A binder for this site has to solve two chemical problems at once. The surface is rich in carboxylates, which are costly to pull out of water unless they find polar or charged partners, and among them lie aromatic rings that offer room for nonpolar packing. The target is the ribosomal protein S18 acetylase RimI from Bacillota, and the binder is a helical miniprotein of 76 residues. Every structure and every judgement about binding here comes from computation, with no experimental measurement behind it.

Target sequence: MRVIEKATAKDKDDVLKLYKAQLGREYCPWNEYYPTMEEIDFDLSRDALLVMREDGKIIAAISIDDDDSVNNLECWTDELQPGGELSRLAVSPDCQGKGFAKAMIEKGLEELKNRSYKSLHFLVNRNNLKALKCYSAFPFNKVGECELYEQPMLCYEMEL

Starting binder: SDREEAEKILQALTFKLARGPRAVSRETVLRLFEKAADLLRKAGLDVQDVLDEFGRILEREKAPEYAELYEEVMGR

Predicted starting complex, target first:
């Protein structure tokens, strides 16, 4: 009764509600103007939005992103390019602590590999200890640091 | 506050523009920018600082297709 799958256009409203439920959470830079339906449409146009559905209800989402500000950082390993990015990870506030964030990341990694990316790369705010604890379950390598979107970021990479 | 709301809009524009014109329409960029500028005018703040920040966002995100918006907003 629980499945992770690619979203379709019928899921847009429910995904937007899930994103808006994240507003105000610690280390979440999102607000009323981002993310919106435009980000959902962008992801759908690339078949790049994955959702966890339980009993017909969307309880988590993750996106394969295409952010040139991240992709163009100099810290990524040249021989591991092209690298793909996972972003906009969201888990319903009612479903925290159940390993769903990890499950979404695992499915995202599978999708990146299916798209022939050689690596995953992503940024995380260095003060977001909860996220860092979640990521410690994966063999991610810290390959740099930067400031992006006015946040102090760690740059992580993993060969796929 | 009106200033805080304008700053939220400018931050959101940074996120949207980073993914290029496929991810955000010109109409949305213009509408959000005009809203931020209107909020700053209401707060009695210098619109030039907003215009400078918008220009910096466009330059950083390498979004030349929005250069006409920058010129229109800058009045130059």
């Amino acid at each position: 009764m629980r499945v992770i799958e690619k979203a379709t256009a019928k899921d847009k409203d429910d995904v937007l509600k899930l994103y808006k439920a994240q507003l105000g959470r610690e280390y979440c830079p999102w607000n009323e103007y981002y993310p919106t339906m435009e980000e959902i449409d962008f992801d759908l146009s690339r078949d790049a939005l994955l959702v966890m559905r339980e009993d017909g209800k969307i309880i988590a989402a993750i996106s394969i992103d295409d952010d040139d500000s991240v992709n163009n950082l100099e810290c990524w390993t040249d021989e591991l390019q092209p690298g793909g990015e996972l972003s906009r990870l969201a888990v319903s506030p009612d479903c925290q602590g159940k390993g769903f964030a990890k499950a979404m990341i695992e499915k995202g990694l599978e999708e990146l590999k299916n798209r022939s990316y050689k690596s995953l790369h992503f940024l995380v705010n260095r003060n977001n200890l909860k996220a860092l604890k979640c990521y410690s379950a994966f063999p991610f390598n810290k390959v740099g640091e930067c400031e992006l979107y006015e946040q102090p970021m760690l740059c992580y990479e993993m060969e796929l | 506050s009106d200033r805080e709301e304008a700053e939220k809009i400018l931050q959101a524009l940074t996120f949207k523009l980073a993914r290029g014109p496929r991810a955000v329409s010109r109409e949305t960029v213009l509408r959000l920018f005009e809203k931020a500028a209107d909020l700053l005018r209401k707060a009695g703040l210098d619109v030039q600082d907003v215009l400078d920040e918008f220009g910096r966002i466009l330059e950083r995100e390498k979004a030349p297709e929005y250069a006409e918006l920058y010129e229109e907003v800058m009045g130059r």

In the starting model, the binder's first helix lies along the target's Y33, Y34 and Y149 and reaches toward two acidic patches, E38/E39 and D65 to D68. The following loop and the second and third helices add further contacts. Each variant is made from the running best and compared with it.

## Variant 1: A12S/R22H/V24A

With A12S/R22H/V24A, the modelled interface deteriorates sharply, and no reliable bound arrangement emerges. In the starting binder, A12 rests against the target's Y33 and Y34, R22 pairs with target D66, and V24 only grazes target E38. A hydroxyl beside the rings or the loss of positive charge could be responsible, but the edits cannot be separated.

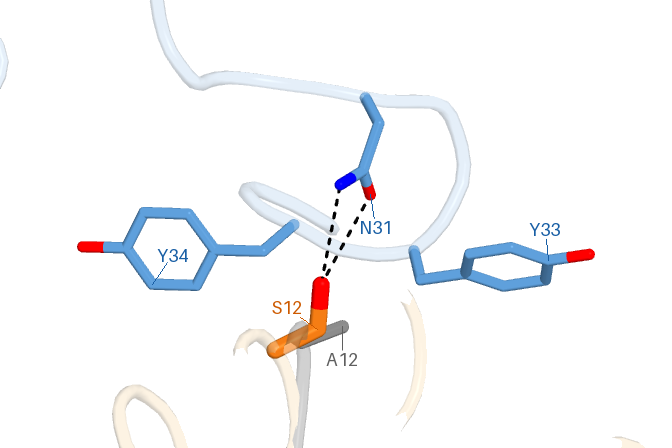
Binder edit A12S near target N31, Y33 and Y34, with the old side chain gray, the new one orange and target residues blue. Here and below, any dashes link polar atoms that lie close in one sampled model; the text follows the consensus of the predictions, so the two can differ.

## Variant 2: F15M/I57L/E61Y

F15M/I57L/E61Y raises computed binding and becomes the running best. Methionine keeps the phenylalanine's contacts with target P29, Y34 and Y149, while binder position 57 stays clear of the target. In helix 3, Y61 gives up the glutamate's hydrogen bond to target S69, but the edit also removes a negative charge facing an acidic protein. That may help, as may new backbone hydrogen bonds from binder A18 and R19 to target S69 and D68.

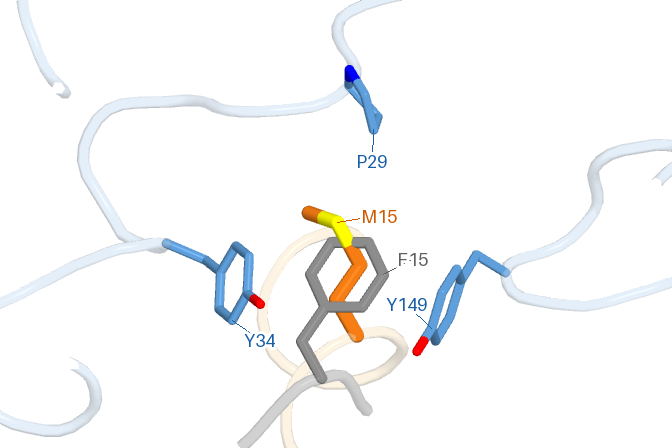
Binder edit F15M beside target P29, Y34 and Y149.

## Variant 3: L32I

L32I alone makes the modelled interface deteriorate severely. Leucine in the binder's second helix packs against target Y33; isoleucine loses that contact, and binder K8 stops packing on the same ring. The two side chains are isomers, so shape is the likely cause: isoleucine branches next to the backbone and apparently fits this spot less well.

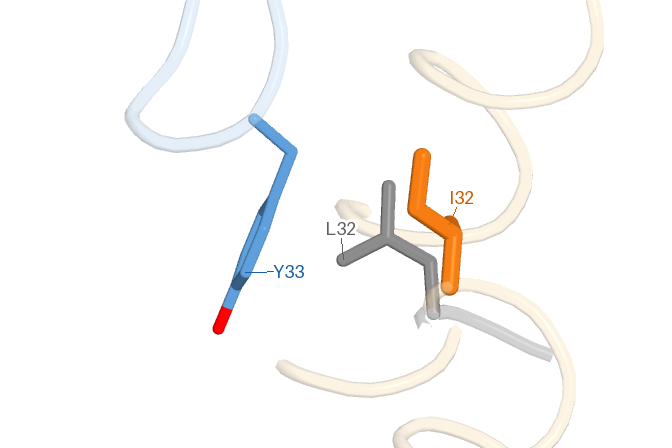
Binder edit L32I beside target Y33.

## Variant 4: M15Y/P21G/T28K

Computed binding holds about level with M15Y/P21G/T28K, so the running best stays. Tyrosine retains target Y34 and Y149 and hydrogen-bonds to Q151, but leaves P29. Binder K28 forms no salt bridge to replace the threonine's hydrogen bond with target E38, and G21 drops a marginal contact with D68. Gains and losses may simply cancel.

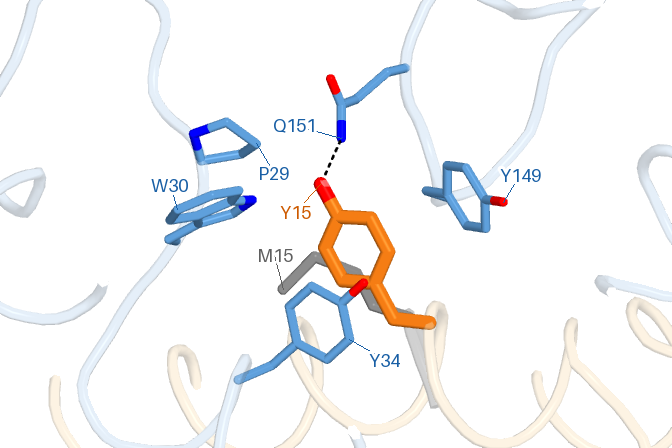
Binder edit M15Y among target P29, W30, Y34, Y149 and Q151.

## Variant 5: R22Y

R22Y lowers computed binding. From the binder's loop, arginine forms salt bridges with target D66 and D68, whereas tyrosine finds no lasting partner. Since this is the only edit, it is good evidence that these aspartates favor a long, positively charged side chain.

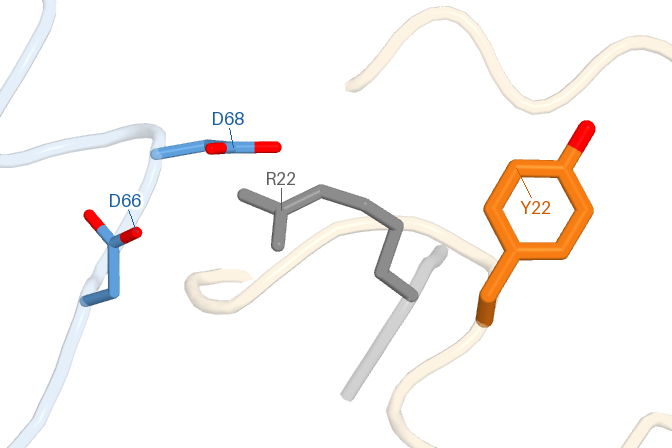
Binder edit R22Y near target D66 and D68.

## Variant 6: M15L/V24A/S25G/L32F

The modelled interface deteriorates greatly under M15L/V24A/S25G/L32F. Leucine at binder position 15 loses target P29, yet F32 still packs on target Y33, G25 keeps the backbone hydrogen bond to E38, and A24 remains peripheral. These small contact changes do not explain so large a drop.

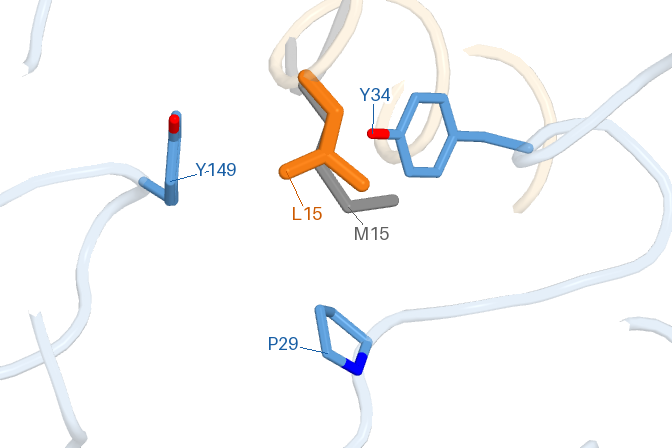
Binder edit M15L beside target P29, Y34 and Y149.

## Variant 7: R19Q

With R19Q, computed binding goes up, and the edit is carried forward. The arginine, at the end of helix 1, pairs with target D65 but also sits close to the target's positively charged R88. Glutamine gives up the salt bridge and hydrogen-bonds to both E39 and R88. A neutral amide can donate and accept hydrogen bonds, which probably suits a spot bordered by both charges.

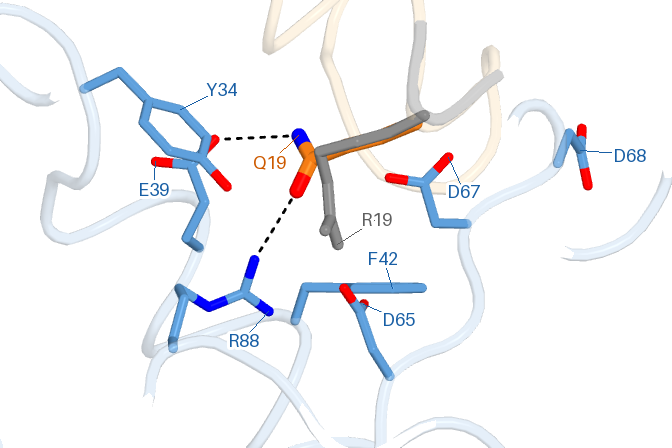
Binder edit R19Q among target Y34, E39, F42, D65, D67, D68 and R88.

## Variant 8: K8V/I9V/K16T

K8V/I9V/K16T sends computed binding far down and leaves the binder without a dependable placement. In the running best, K8 pairs with target E32, I9 packs on Y33, and K16 engages Y34, T36, E38 and E39. The replacements are all shorter, neither lysine's charge survives, and valine and threonine are poor helix formers. Any of these factors could contribute.

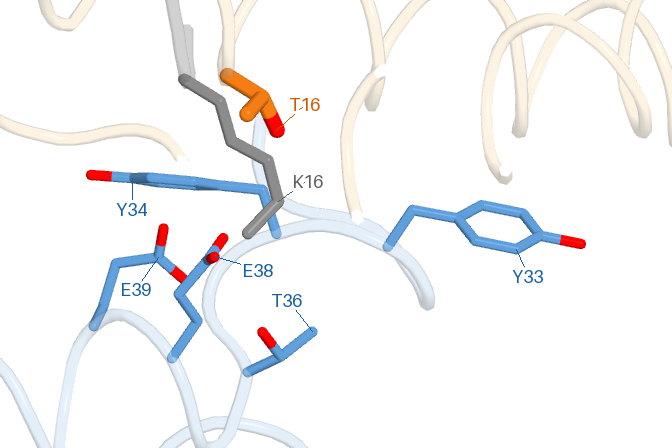
Binder edit K16T, overlaid on the earlier design's pose, near target Y33, Y34, T36, E38 and E39.

## Variant 9: K8E/P21E/R22D/V24T

For K8E/P21E/R22D/V24T, the modelled interface deteriorates. Binder E8 keeps its backbone hydrogen bond to target N31 but loses the E32 salt bridge and the Y33 packing. D22 touches target F42 instead of pairing with D66, while E21 and T24 contribute little. Adding negative charge against an acidic surface is a plausible cause.

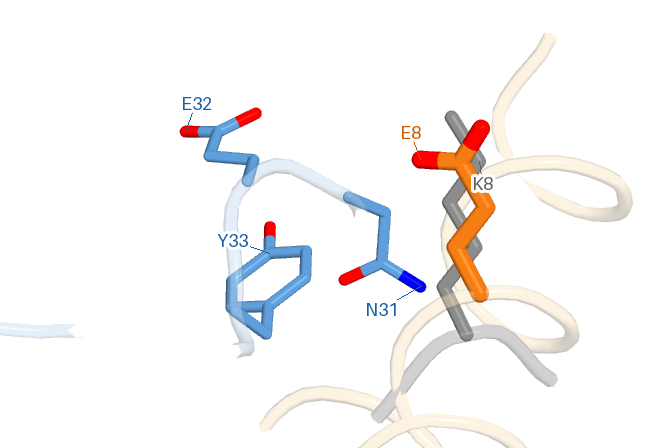
Binder edit K8E beside target N31, E32 and Y33.

## Variant 10: T14M/L45S/E53R/R60K

T14M/L45S/E53R/R60K improves the modelled interface and takes over as the running best. Threonine at binder position 14 has no persistent contact, whereas the longer methionine reaches target Y149 and E150. E53R removes a carboxylate near E150, though the arginine makes no stable contact in this model. S45 is away from the target, and K60 only brushes E147. Added packing and reduced repulsion are both credible explanations.

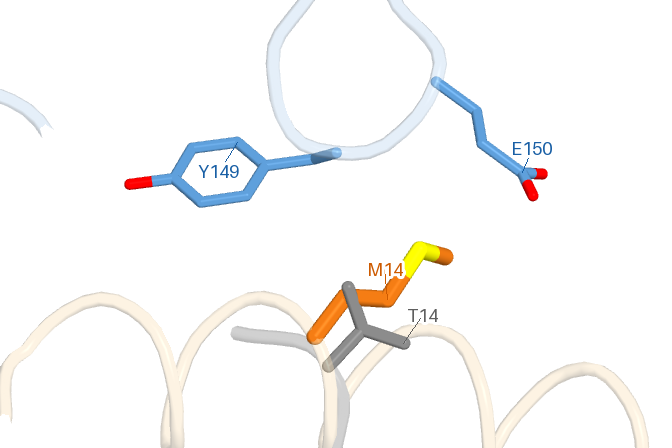
Binder edit T14M beside target Y149 and E150.

## Variant 11: E5L/Q11W/M14Y

Computed binding goes down with E5L/Q11W/M14Y. Binder W11 spreads over target P29, W30 and Y34, but L5 cannot make the glutamate's hydrogen bond to Y33, and Y14 loses E150. Binder K8 also lets go of target E32 and Y33, and M15 of P29. The larger rings may gain surface at their neighbours' expense.

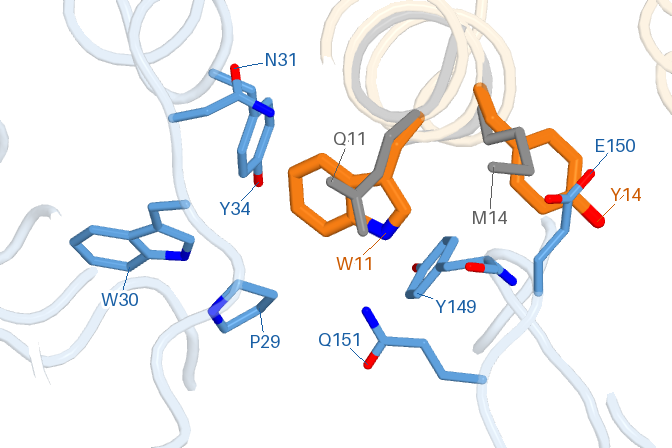
Binder edits Q11W and M14Y among target P29, W30, N31, Y34, Y149, E150 and Q151.

## Variant 12: M15T/A18Y/A23L

M15T/A18Y/A23L brings a steep fall in computed binding. The short T15 retains only target Y34, and L23 touches F42 as alanine does. Binder Y18 packs widely against target D67, S69, V70, L148 and Y149, but backbone-to-backbone hydrogen bonds to S69 and D68 disappear. Its new contacts evidently do not compensate for what the variant loses.

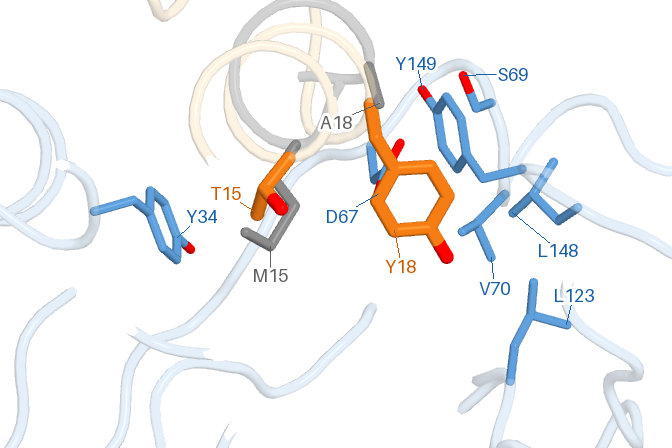
Binder edits A18Y and M15T among target Y34, D67, S69, V70, L123, L148 and Y149.

## Variant 13: A12V/K16E/Q19W/R22Q

With A12V/K16E/Q19W/R22Q, the modelled interface deteriorates drastically, and the binder's position becomes uncertain. K16E puts an acid where lysine pairs with target E38 and E39, and R22Q removes the charge that serves D66 and D68. V12 adds bulk against target Y33 and Y34, while W19 replaces the amide linking E39 and R88. No single edit can be blamed.

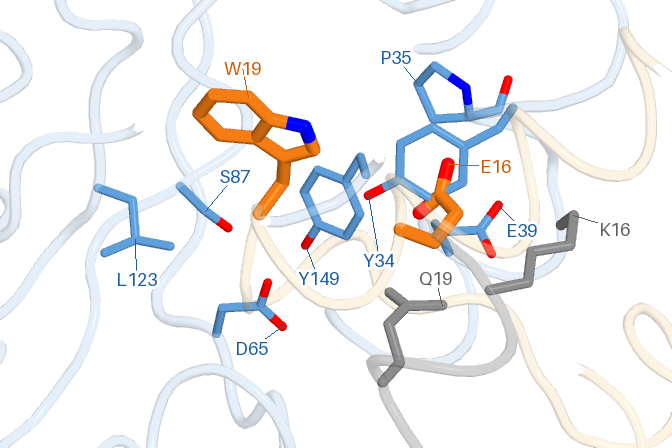
Binder edits Q19W and K16E, overlaid on the earlier design's pose, near target Y34, P35, E39, D65, S87, L123 and Y149.

## Variant 14: K8F/M14I/Y61F

K8F/M14I/Y61F reduces computed binding. Binder F8 still packs on target N31 and Y33 but cannot form a salt bridge with E32. I14 keeps the methionine's partners, and F61 remains at the margin. The lost ion pair is a reasonable suspect, along with a vanished hydrogen bond from binder K16 to target T36.

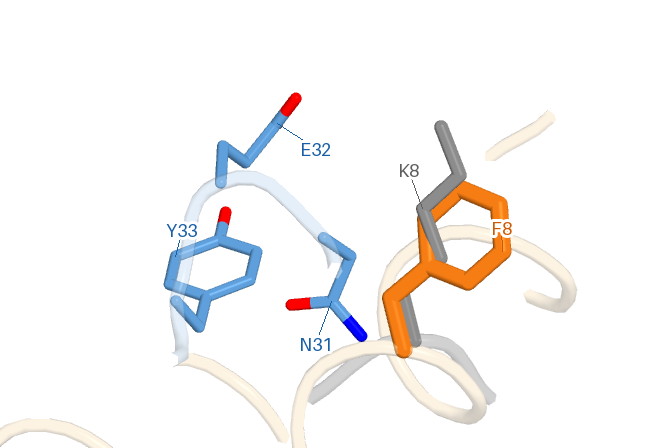
Binder edit K8F beside target N31, E32 and Y33.

## Variant 15: L10V/A18S/A23G/K62F

The modelled interface improves with L10V/A18S/A23G/K62F, which is carried forward. Binder S18 packs on target Y149 in place of the alanine's backbone bonds to S69, and F62 reaches Y149 where lysine made no regular contact. V10 does not touch the target. G23 eases away from target F42, while binder K16 and Q19 settle against E39. Binder M15 loses Y149, so the gain may reflect a redistribution of packing.

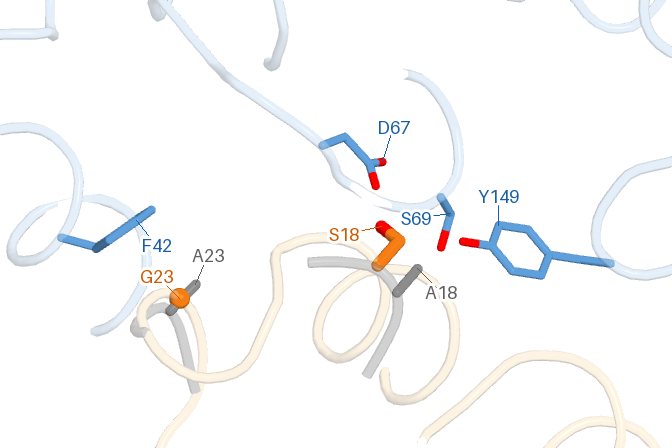
Binder edits A18S and A23G near target F42, D67, S69 and Y149.

## Variant 16: M15F/L57Y/E71R

Computed binding goes up with M15F/L57Y/E71R, making it the running best. By this stage binder M15 packs only on target Y34, and restoring phenylalanine recovers P29 and Y149. Y57 hydrogen-bonds to the backbone of target Y149, a bond that binder Y61 gives up. R71 makes no contact, though it makes the binder more positive. Opposite swaps at position 15 have thus each accompanied a gain, so the credit may depend on context or belong to the other edits.

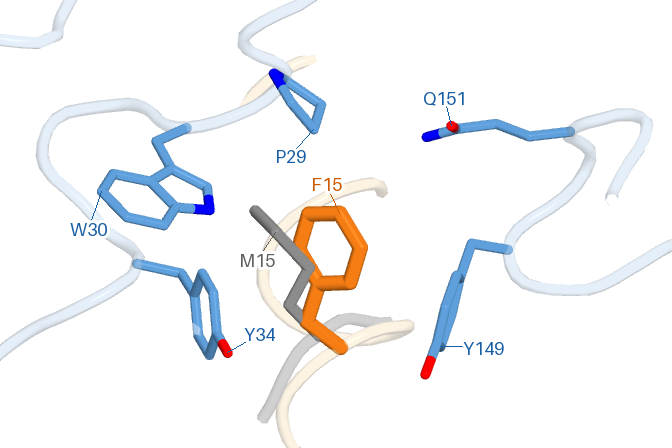
Binder edit M15F among target P29, W30, Y34, Y149 and Q151.

## Variant 17: Q11M

Q11M leaves computed binding essentially unchanged and is not kept. Glutamine and methionine both merely skim target P29, N31, Y149 and Q151. With so little contact, exchanging a polar side chain for a nonpolar one of similar length appears to matter little.

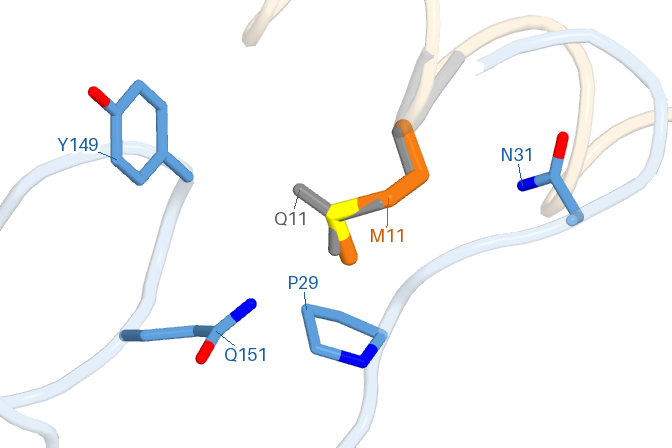
Binder edit Q11M near target P29, N31, Y149 and Q151.

## Variant 18: E5D/K8R/A12L/Q19D

E5D/K8R/A12L/Q19D causes a large drop in computed binding, with no trustworthy complex to inspect. In the running best, E5, K8 and A12 all lie against target Y33, so even the charge-preserving edits could disturb the fit, and leucine needs much more room than alanine. D19 also places a carboxylate where glutamine hydrogen-bonds to target E39.

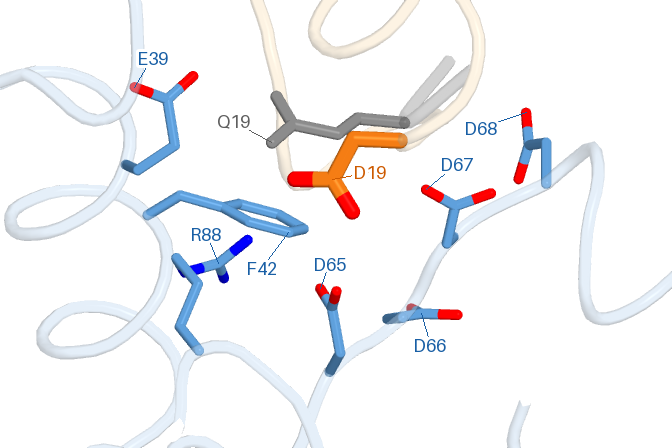
Binder edit Q19D, overlaid on the earlier design's pose, near target E39, F42, D65, D66, D67, D68 and R88.

## Variant 19: I9K/P21S/R53M

Under I9K/P21S/R53M, the modelled interface deteriorates heavily. Binder S21 gains a hydrogen bond to target D68, but M53 loses the salt bridge that arginine now makes with E150. K9 still touches target Y33, although it brings charge to a nonpolar contact. Binder M14, F15 and K16 each lose packing too, suggesting that helix 1 sits less snugly.

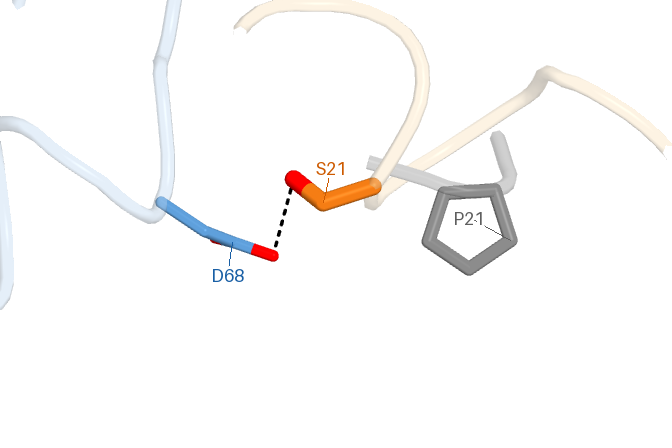
Binder edit P21S beside target D68.

## The resulting design

The overall best is variant 16, which builds on variants 2, 7, 10 and 15. Its computed binding is far above that of the starting binder, and its interface is predicted with confidence.

Final binder: SDREEAEKIVQALMFKLSQGPRGVSRETVLRLFEKAADLLRKAGSDVQDVLDRFGRYLEKYFAPEYAELYREVMGR

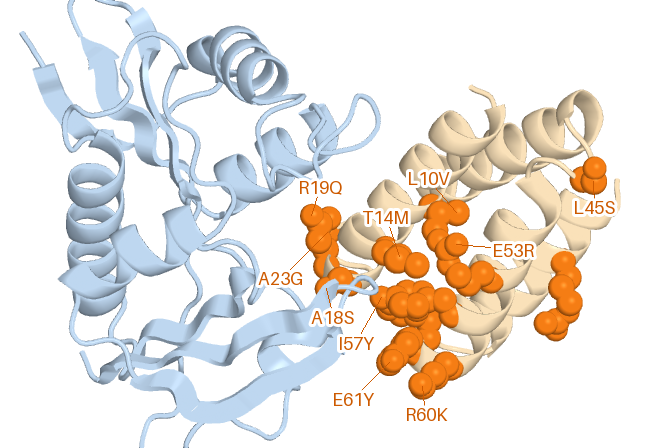
The final complex, with the target pale blue, the binder pale orange and side chains that differ from the start as orange spheres.

## What this target wants

The predictions favor close packing around target Y33, supplied by binder E5, K8, I9, A12, L32 and K35. Leucine is preferred to isoleucine at 32. Position 12 is best left as alanine: every variant enlarging it loses a reliable pose, though always alongside other edits. Binder position 15 suits phenylalanine or methionine against target P29, Y34 and Y149, with tyrosine apparently tolerated. Around target Y149 and E150, the favored design uses M14, S18 and Y57, with S18 also hydrogen-bonding to target D67 and S69.

The predictions also favor positive charges with specific partners: binder K8 for target E32, K16 for E38 and E39, R22 for D66 and D68, and R53 for E150. Of these, only R22 is tested alone. Binder S25 and T28 add hydrogen bonds to target E38. Position 19, near target R88 as well as the acids, does better with neutral glutamine than with arginine.

The models argue against new carboxylates facing the acidic patches, against removing the paired lysines and arginines, and against assuming that a bulkier side chain will help because it touches more of the target.